# Side-chain swaps in a minibinder against a Pseudoalteromonas YaeQ family protein

A phenylalanine on a strand of the target, a YaeQ family protein from Pseudoalteromonas, lies between two helices of a 63-residue minibinder. All structures and binding effects described here are computed, not measured.

Target sequence: MADKSRLFKAHIDVSDIDHHRYEHKDFTLALLPNEDITHFLLKLIGYSLLPLNEANIYSPKAHVFNPDVGIQSLDERFEIWLDAGFPSIKRIDKASHKAKQIIILTPTYSDWLDENKQKLRLIDNLQLISIDNCFINNIEDNIERKLDWSVILESNKISISDNHGFYEANLNTLSLA

Starting binder: SLPILRAKLFGLKKFLKVVRKVAARGNPAAQEFARRLTPEIEALKVEVRAQAARDGASLNVDD

Here is the predicted structure of the unmutated complex.
Amino acid sequence: MADKSRLFKAHIDVSDIDHHRYEHKDFTLALLPNEDITHFLLKLIGYSLLPLNEANIYSPKAHVFNPDVGIQSLDERFEIWLDAGFPSIKRIDKASHKAKQIIILTPTYSDWLDENKQKLRLIDNLQLISIDNCFINNIEDNIERKLDWSVILESNKISISDNHGFYEANLNTLSLA
Amino acid sequence: SLPILRAKLFGLKKFLKVVRKVAARGNPAAQEFARRLTPEIEALKVEVRAQAARDGASLNVDD
């Protein structure tokens, strides 16, 4: 029988060499019944890319327009709005008016990018980052309800070690000009 | 600054501890990463000691 949300107890420890940030957070995050595990992992990866003490992970809520991960500003807008996966152009365009910077973290070699590239080029405050599907799949293969990540960010690479594996990928910032 | 350098050292040492466990189980990428990270940590210990000396501070960077 399909169950409700699956709860993950997460500890994420990030060493961001390029930005001189060394932070950790403990929290509980729900994988929703209709949420793809790839999207869930991309949310956690996206969170790890941002200052952990400033960023928030958002759960989908009806009638609320929030990013997957974001840093709110003092003026009720966002400094950073990060969406994982394949958000619609309508969503990205709407978000672009509410945030100083929009980041889309998307898997490499997706039809989504090819189908939307021309429209995405028109959004001035958009940064598109791709990450290899193999990285995500390898993490998924070892995922447990107690999620314990040690993360290094350095020179456009992300390295993650959990209790079972070591995973590394390039963070490819794509030019849309 | 000394607080930033110490935080970096602590973070990298924690990562090395974790990745060495994975490397010990035969993961080649973990083995290579641990091999590369080890001298980086040793160089960082030197940098931390040098900065501590400039600040007039005393600390132990070894385990």
């Amino acid at each position: 029988m399909a169950d409700k949300s699956r709860l993950f107890k997460a500890h994420i420890d990030v060493s961001d060499i390029d930005h001189h940030r060394y932070e950790h957070k403990d929290f509980t995050l729900a994988l929703l019944p209709n949420e793809d595990i790839t999207h869930f992992l991309l949310k956690l990866i996206g969170y790890s890319l941002l200052p952990l003490n400033e960023a928030n992970i958002y759960s989908p809520k009806a009638h609320v327009f929030n990013p997957d991960v974001g840093i709110q500003s003092l003026d009720e807008r966002f400094e950073i709005w990060l969406d994982a996966g394949f958000p619609s152009i309508k969503r990205i365009d709407k978000a672009s008016h509410k945030a100083k910077q929009i980041i889309i973290l998307t898997p490499t070699y997706s039809d989504w990018l090819d189908e939307n590239k021309q429209k995405l080029r028109l959004i001035d405050n958009l940064q598109l980052i791709s990450i290899d599907n193999c990285f995500i799949n390898n993490i998924e293969d070892n995922i447990e309800r107690k999620l314990d990540w040690s993360v290094i960010l350095e020179s456009n690479k992300i390295s993650i070690s959990d209790n079972h594996g070591f995973y590394e990928a390039n963070l490819n910032t794509l030019s849309l000009a | 600054s000394l607080p930033i350098l110490r935080a970096k050292l602590f973070g990298l040492k924690k990562f090395l501890k974790v990745v060495r466990k994975v490397a010990a189980r035969g993961n080649p990428a973990a083995q290579e990463f641990a091999r590369r990270l080890t001298p980086e940590i040793e160089a960082l210990k030197v940098e931390v000691r040098a900065q501590a000396a400039r600040d007039g501070a005393s600390l132990n960077v070894d385990d």

That target residue is Phe166. In the starting design it meets the binder's Phe15 and Val19 from helix 1, and Ala29, Ala30 and Phe33 from helix 2. The early part of helix 1 lies along the target's Tyr22, His20 and Ile17. Every swap is made in the binder, and each candidate is built on the best design so far.

## F15Y/V22F

As long as F15Y/V22F is included, the binder is predicted to fall far short of the starting design. Phe15 originally rests on the target's Ser150, Val151, Ile152, Ser159, Ser161 and Phe166, and Val22 on His164 and Gly165. The candidate has no reliable pose, so the added hydroxyl and the added ring cannot be judged separately.

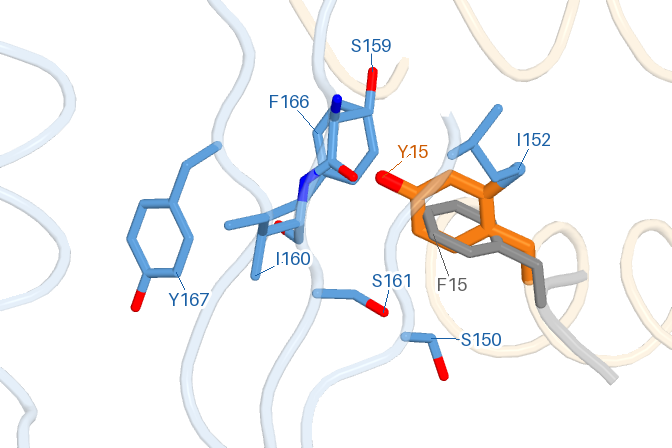
F15Y near the target's Ile152, Ser159, Ser161 and Phe166, with the old side chain gray, the new one orange and target residues blue. In every panel, a dashed line is a polar contact in that particular model; a bond that most other predictions lack is treated as absent in the text.

## K8P/N27Q

If K8P/N27Q is introduced, binding is expected to weaken. Gln27, in a binder loop, packs on the target's Phe166 and hydrogen-bonds to its backbone, where Asn27 only grazed it. Pro8 keeps the target's Tyr22 but loses Ile17, and the binder's Ile4 leaves His20. Proline lacks a backbone amide hydrogen and may distort helix 1.

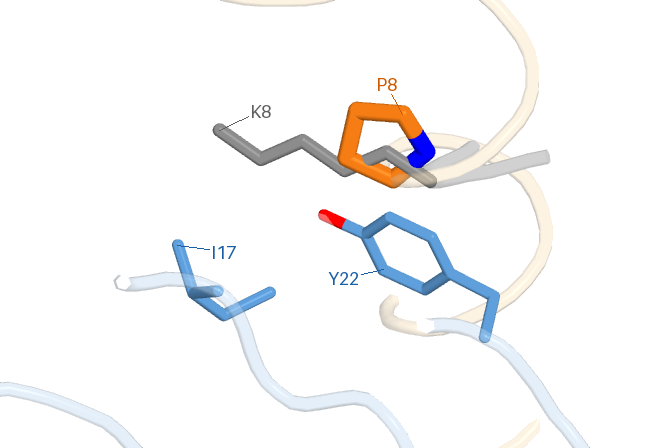
K8P beside the target's Ile17 and Tyr22.

## K14R/A29V

K14R/A29V leaves a much weaker binder in the prediction. Beforehand, Lys14 forms a salt bridge with the target's Asp13 and Ala29 sits against Phe166; afterwards, no dependable pose emerges. Arginine keeps the charge, and branched valine might crowd the ring, but either swap could be responsible.

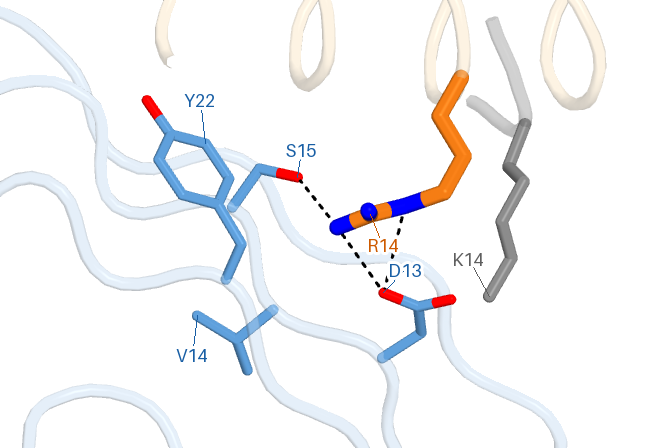
K14R beside the target's Asp13, Val14, Ser15 and Tyr22.

## F15L

Against the starting design, F15L likely loses on binding by a wide margin. The complex can no longer be modelled with confidence. Leucine is still hydrophobic, which suggests that the patch around the target's Ile152 and Phe166 needs the reach and flat face of a ring.

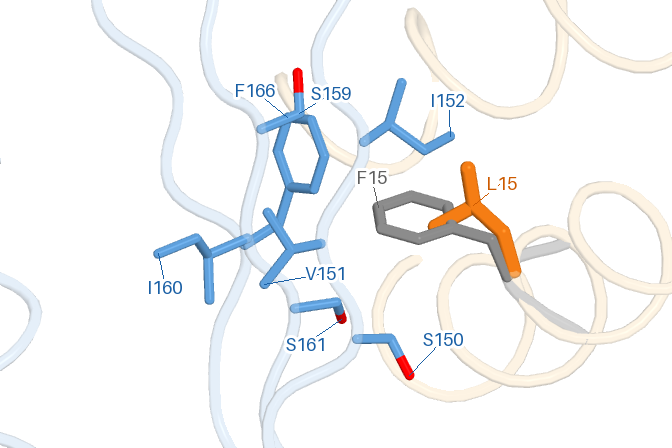
F15L laid onto the earlier design's pose, near the target's Ser150, Ile152, Ser161 and Phe166.

## V19L/R25Q

With V19L/R25Q, the binder is predicted to bind more readily. Leu19 packs on the target's Phe166 as valine did, and its extra length and greater helix propensity may help. Gln25 gives up arginine's hydrogen bond to the backbone of the target's Asn163 and only brushes Asn163 and His164, so that bond appears dispensable. Neither swap can be credited alone, and both are carried forward.

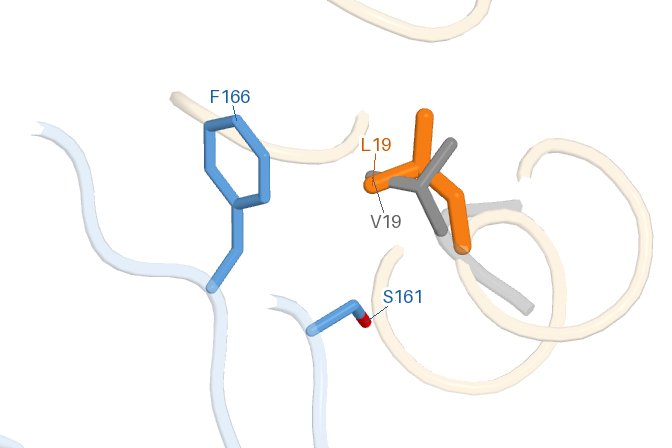
V19L beside the target's Ser161 and Phe166.

## F15Y/N27D

So long as it carries F15Y/N27D, the binder is expected to trail the best design so far badly. Tyr15 gains a hydrogen bond to the target's Ser161 but no longer packs on Phe166, plausibly a poor exchange. Asp27, like the asparagine before it, hardly touches the target, though its charge may also contribute.

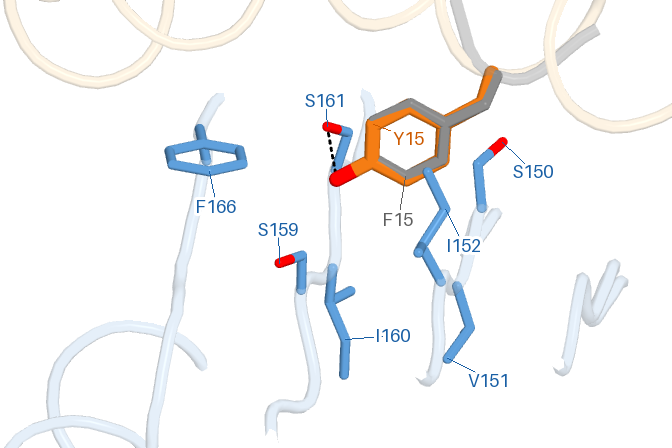
F15Y among the target's Ser150, Ile152, Ser159, Ser161 and Phe166.

## A30S

If A30S is made, predicted binding weakens. Serine packs on the target's Phe166 just as alanine does, so the contacts do not explain the loss. A hydroxyl may be unwelcome against this nonpolar ring, and serine supports a helix less well.

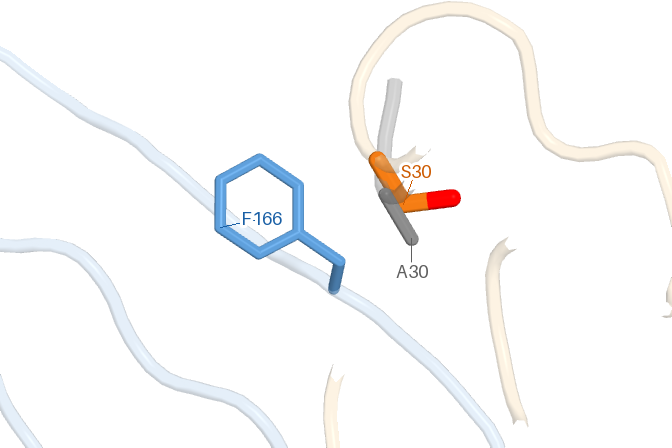
A30S beside the target's Phe166.

## L12A/A30F

L12A/A30F makes for a far weaker binder in the model. No convincing pose remains. One swap trims the leucine that covered the target's Ile152, and the other puts a large ring where a methyl group met Phe166. A cavity, a clash or both could be at fault.

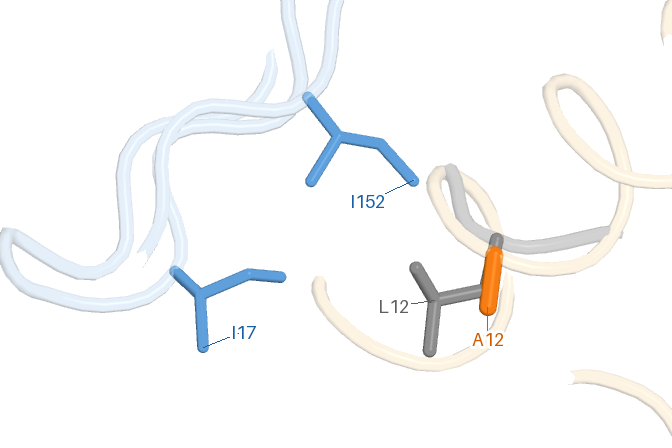
L12A laid onto the earlier design's pose, near the target's Ile17 and Ile152.

## L19M

Compared with the best design so far, L19M is predicted to lose heavily. Methionine still packs on the target's Phe166, so the contacts leave the drop unexplained. Its long, flexible chain may fill this space less well than a compact, branched one.

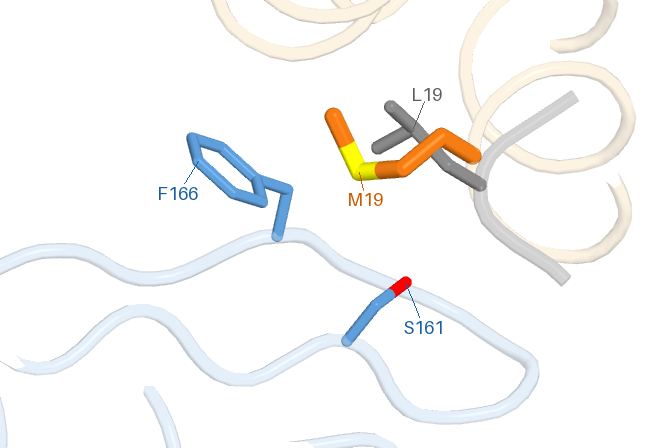
L19M beside the target's Ser161 and Phe166.

## G11F

Given G11F, the binder is expected to engage the target more readily. Gly11 only skims the target's Ser15, whereas Phe11 packs on Asp13, Tyr22, Glu23 and His24. The ring seems to cover an unused surface with aromatic neighbours, and replacing glycine may also steady helix 1. The binder's Lys8 loses Ile17 and its Phe15 loses Ser159, apparently at an acceptable cost. G11F is carried forward.

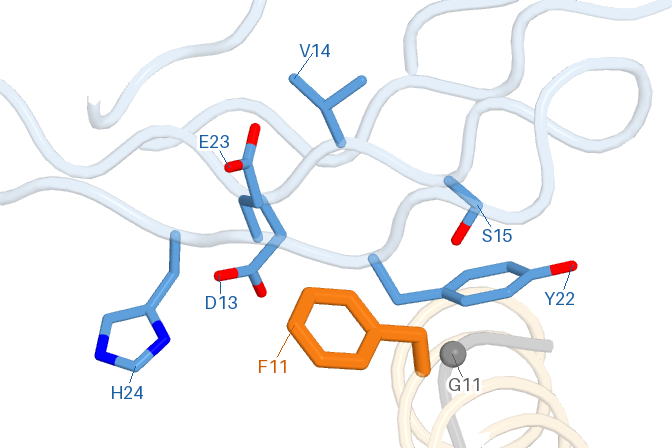
G11F among the target's Asp13, Tyr22, Glu23 and His24.

## F11I

With F11I in place, the binder is predicted to lag far behind the best design so far. Isoleucine keeps the target's Tyr22 and Glu23 but misses Asp13 and His24. Elsewhere, the binder's Ala7 leaves Tyr22 and Phe15 leaves Ser161, while Ile4 gains Tyr22 and Val22 gains His164. A shorter, branched chain probably cannot span this surface and shifts the helix.

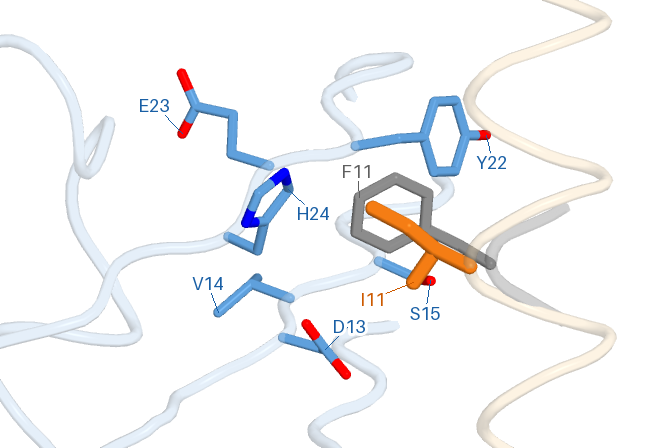
F11I among the target's Asp13, Tyr22, Glu23 and His24.

## K8A/F15Y

If K8A/F15Y is introduced, computed binding falls sharply. Ala8 still touches the target's Tyr22. Tyr15 hydrogen-bonds to the backbone of Ser159 and again loses Phe166. The binder's Phe33 also leaves the target's Glu168, and its Glu40 comes near the like-charged Glu154. Tyrosine is a recurring suspect, though not isolated here.

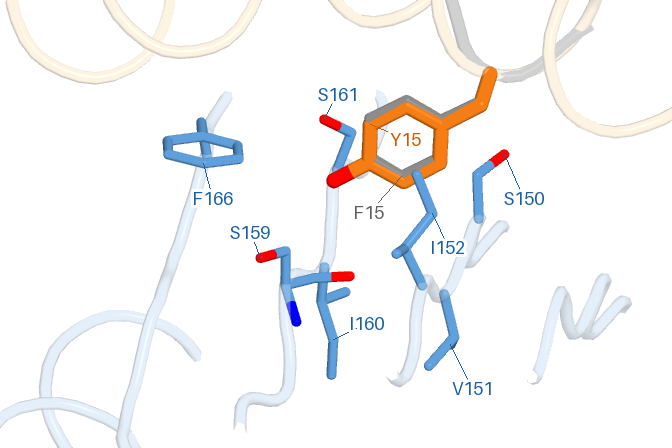
F15Y among the target's Ile152, Ser159, Ser161 and Phe166.

## A7F/A30V

A7F/A30V leaves the binder much weaker by prediction. The candidate cannot be placed reliably on the target. Both alanines lay directly against target rings, Ala7 on Tyr22 and Ala30 on Phe166, so one or both positions may lack room for more bulk.

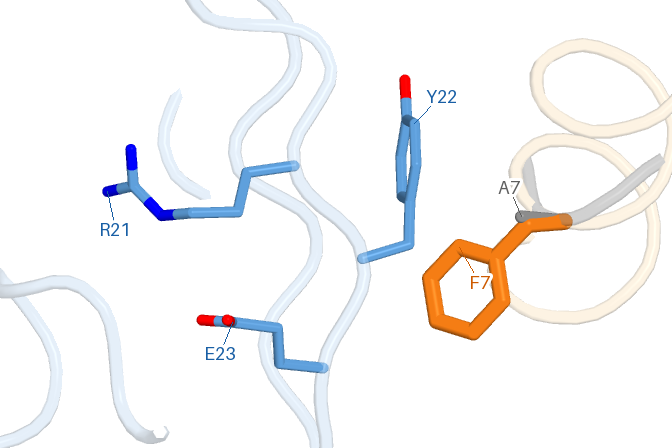
A7F laid onto the earlier design's pose, near the target's Arg21, Tyr22 and Glu23.

## L19F

Against the best design so far, L19F likely suffers a large loss in binding. Phe19 reaches beyond the target's Phe166 to Ile152 and Ser161, and the binder's Phe15 picks up Asp13 and Ser15. Meanwhile Leu12 loses the target's Ile152, and Lys14 loses its hydrogen bond to His11 and its packing on Asp13. The larger ring seems to win its contacts by displacing the rest of helix 1.

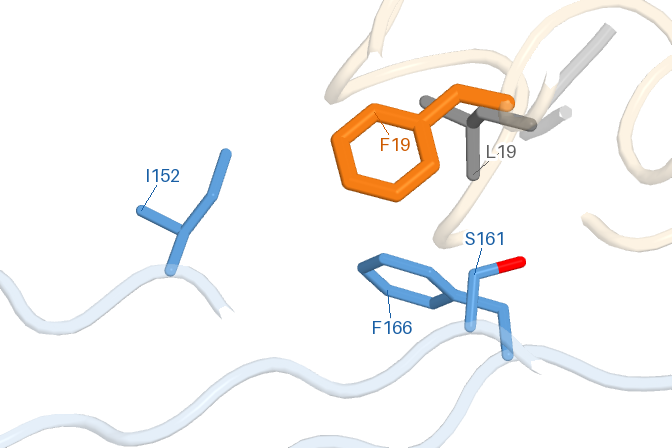
L19F beside the target's Ile152, Ser161 and Phe166.

## F15Y/N27M

Carrying F15Y/N27M, the binder is predicted to bind less readily. Tyr15 once more trades the target's Phe166 for a hydrogen bond to the Ser159 backbone, and the binder's Phe33 loses Glu168. Met27 packs on the target's Gly165 and Phe166, where asparagine made only glancing contact. That may be why this loss is milder than in the other Tyr15 candidates, although methionine is not tested alone.

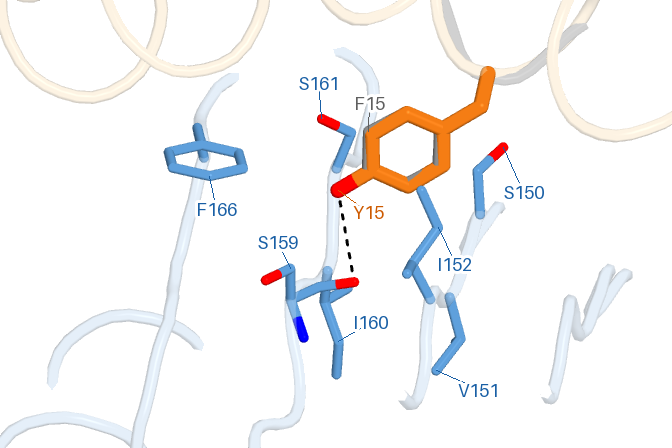
F15Y near the target's Ser150, Ile152, Ser159 and Phe166.

## I4N

As long as I4N is the only change, the binder is expected to track the best design so far closely. Ile4 only brushes the target's His20 and Tyr22, while Asn4 hydrogen-bonds to the His20 backbone and packs on Tyr22. The binder's Phe33 loses Glu168. At this edge of the interface, a new hydrogen bond may simply replace one to water. The swap is not retained.

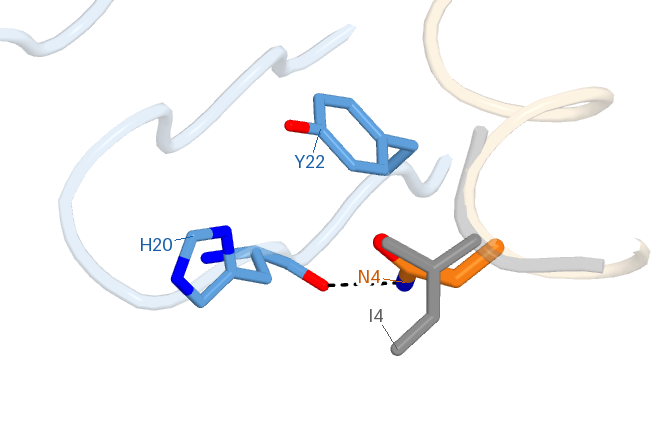
I4N beside the target's His20 and Tyr22.

## F15L

If F15L is made with Phe11 and Leu19 present, predicted binding drops steeply. Leu15 holds only the target's Ile152, giving up Ser150, Val151, Ser161 and Phe166. The binder's Leu12 also loses Ile152, and Phe33 loses Glu168. A ring at position 11 evidently does not replace the one at 15.

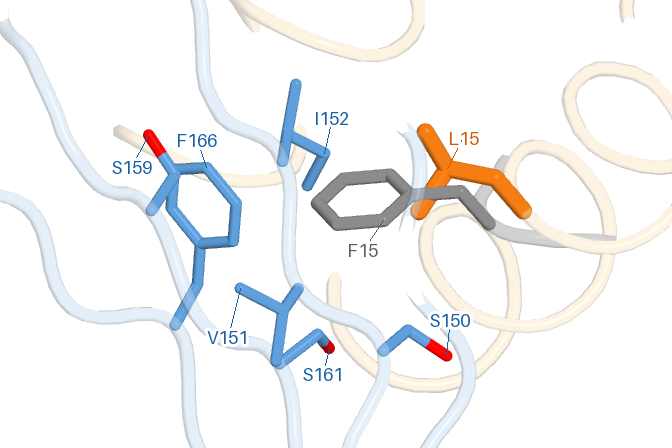
F15L among the target's Ser150, Val151, Ile152, Ser161 and Phe166.

## L12D

L12D yields a far weaker binder in the model. Leu12 packs between the target's Ile17 and Ile152, whereas Asp12 makes no lasting contact. A short, charged side chain probably stays in water and leaves both isoleucines less covered.

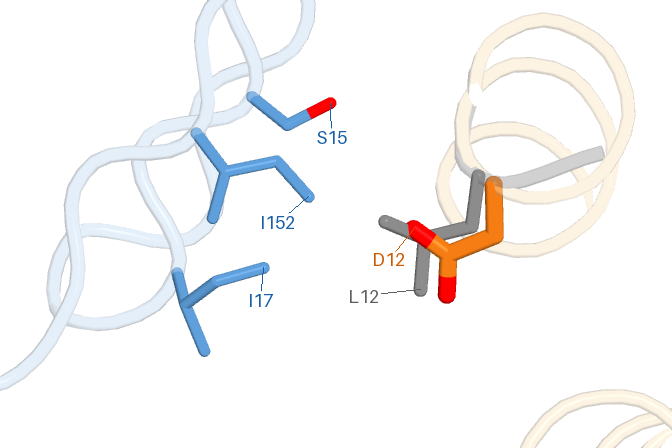
L12D near the target's Ser15, Ile17 and Ile152.

## F33H

Against the best design so far, F33H likely loses on binding. Phe33 spans the target's Ile152, Ser159, Phe166 and Glu168, but histidine keeps only Phe166. The binder's Val22 gains His164, which does not make up the difference. The smaller, more polar ring appears to cover this patch poorly.

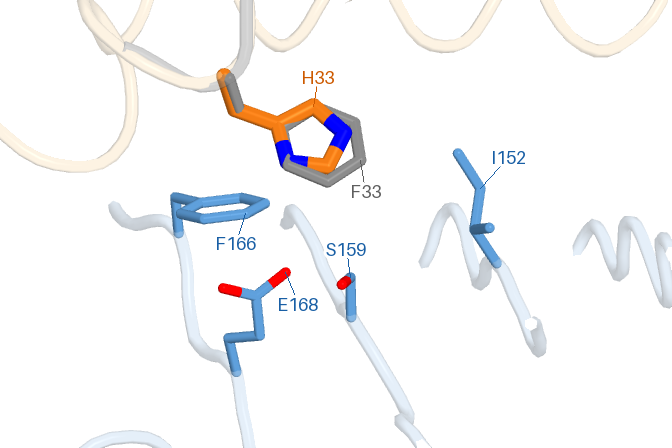
F33H among the target's Ile152, Ser159, Phe166 and Glu168.

## The final design and what the target wants

The best design overall is G11F/V19L/R25Q. It is predicted to bind far better than the starting design, with a confidently modelled interface.

Final binder: SLPILRAKLFFLKKFLKVLRKVAAQGNPAAQEFARRLTPEIEALKVEVRAQAARDGASLNVDD

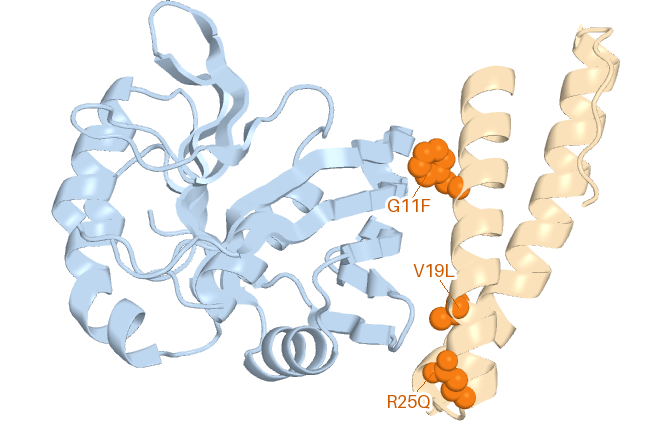
The whole final complex, with the target pale blue, the binder pale orange and side chains that differ from the start as orange spheres.

The predictions favor phenylalanine at three binder positions: 11, over the target's Asp13, Tyr22, Glu23 and His24; 15, across Ser150, Val151, Ile152, Ser161 and Phe166; and 33, against Ile152, Ser159 and Phe166. Between these rings they favor closely fitted nonpolar side chains, with Leu12 on the target's Ile17 and Ile152, and Leu19 and Ala30 on Phe166. Ala7, Ala29 and the Lys14 salt bridge to the target's Asp13 are reasonable to keep, though each is varied only alongside another swap. Peripheral positions 4 and 25 accept neutral polar residues.

The predictions disfavor aliphatic replacements for the rings at 11 and 15, methionine or phenylalanine at 19, and polar substitutes at 12, 30 and 33. Tyrosine at 15, proline at 8 and extra bulk at 30 appear only in paired swaps, all with predicted losses. Overall, the models favor well-fitted nonpolar packing over added hydrogen bonds, provided that new bulk covers open surface and does not displace its neighbours.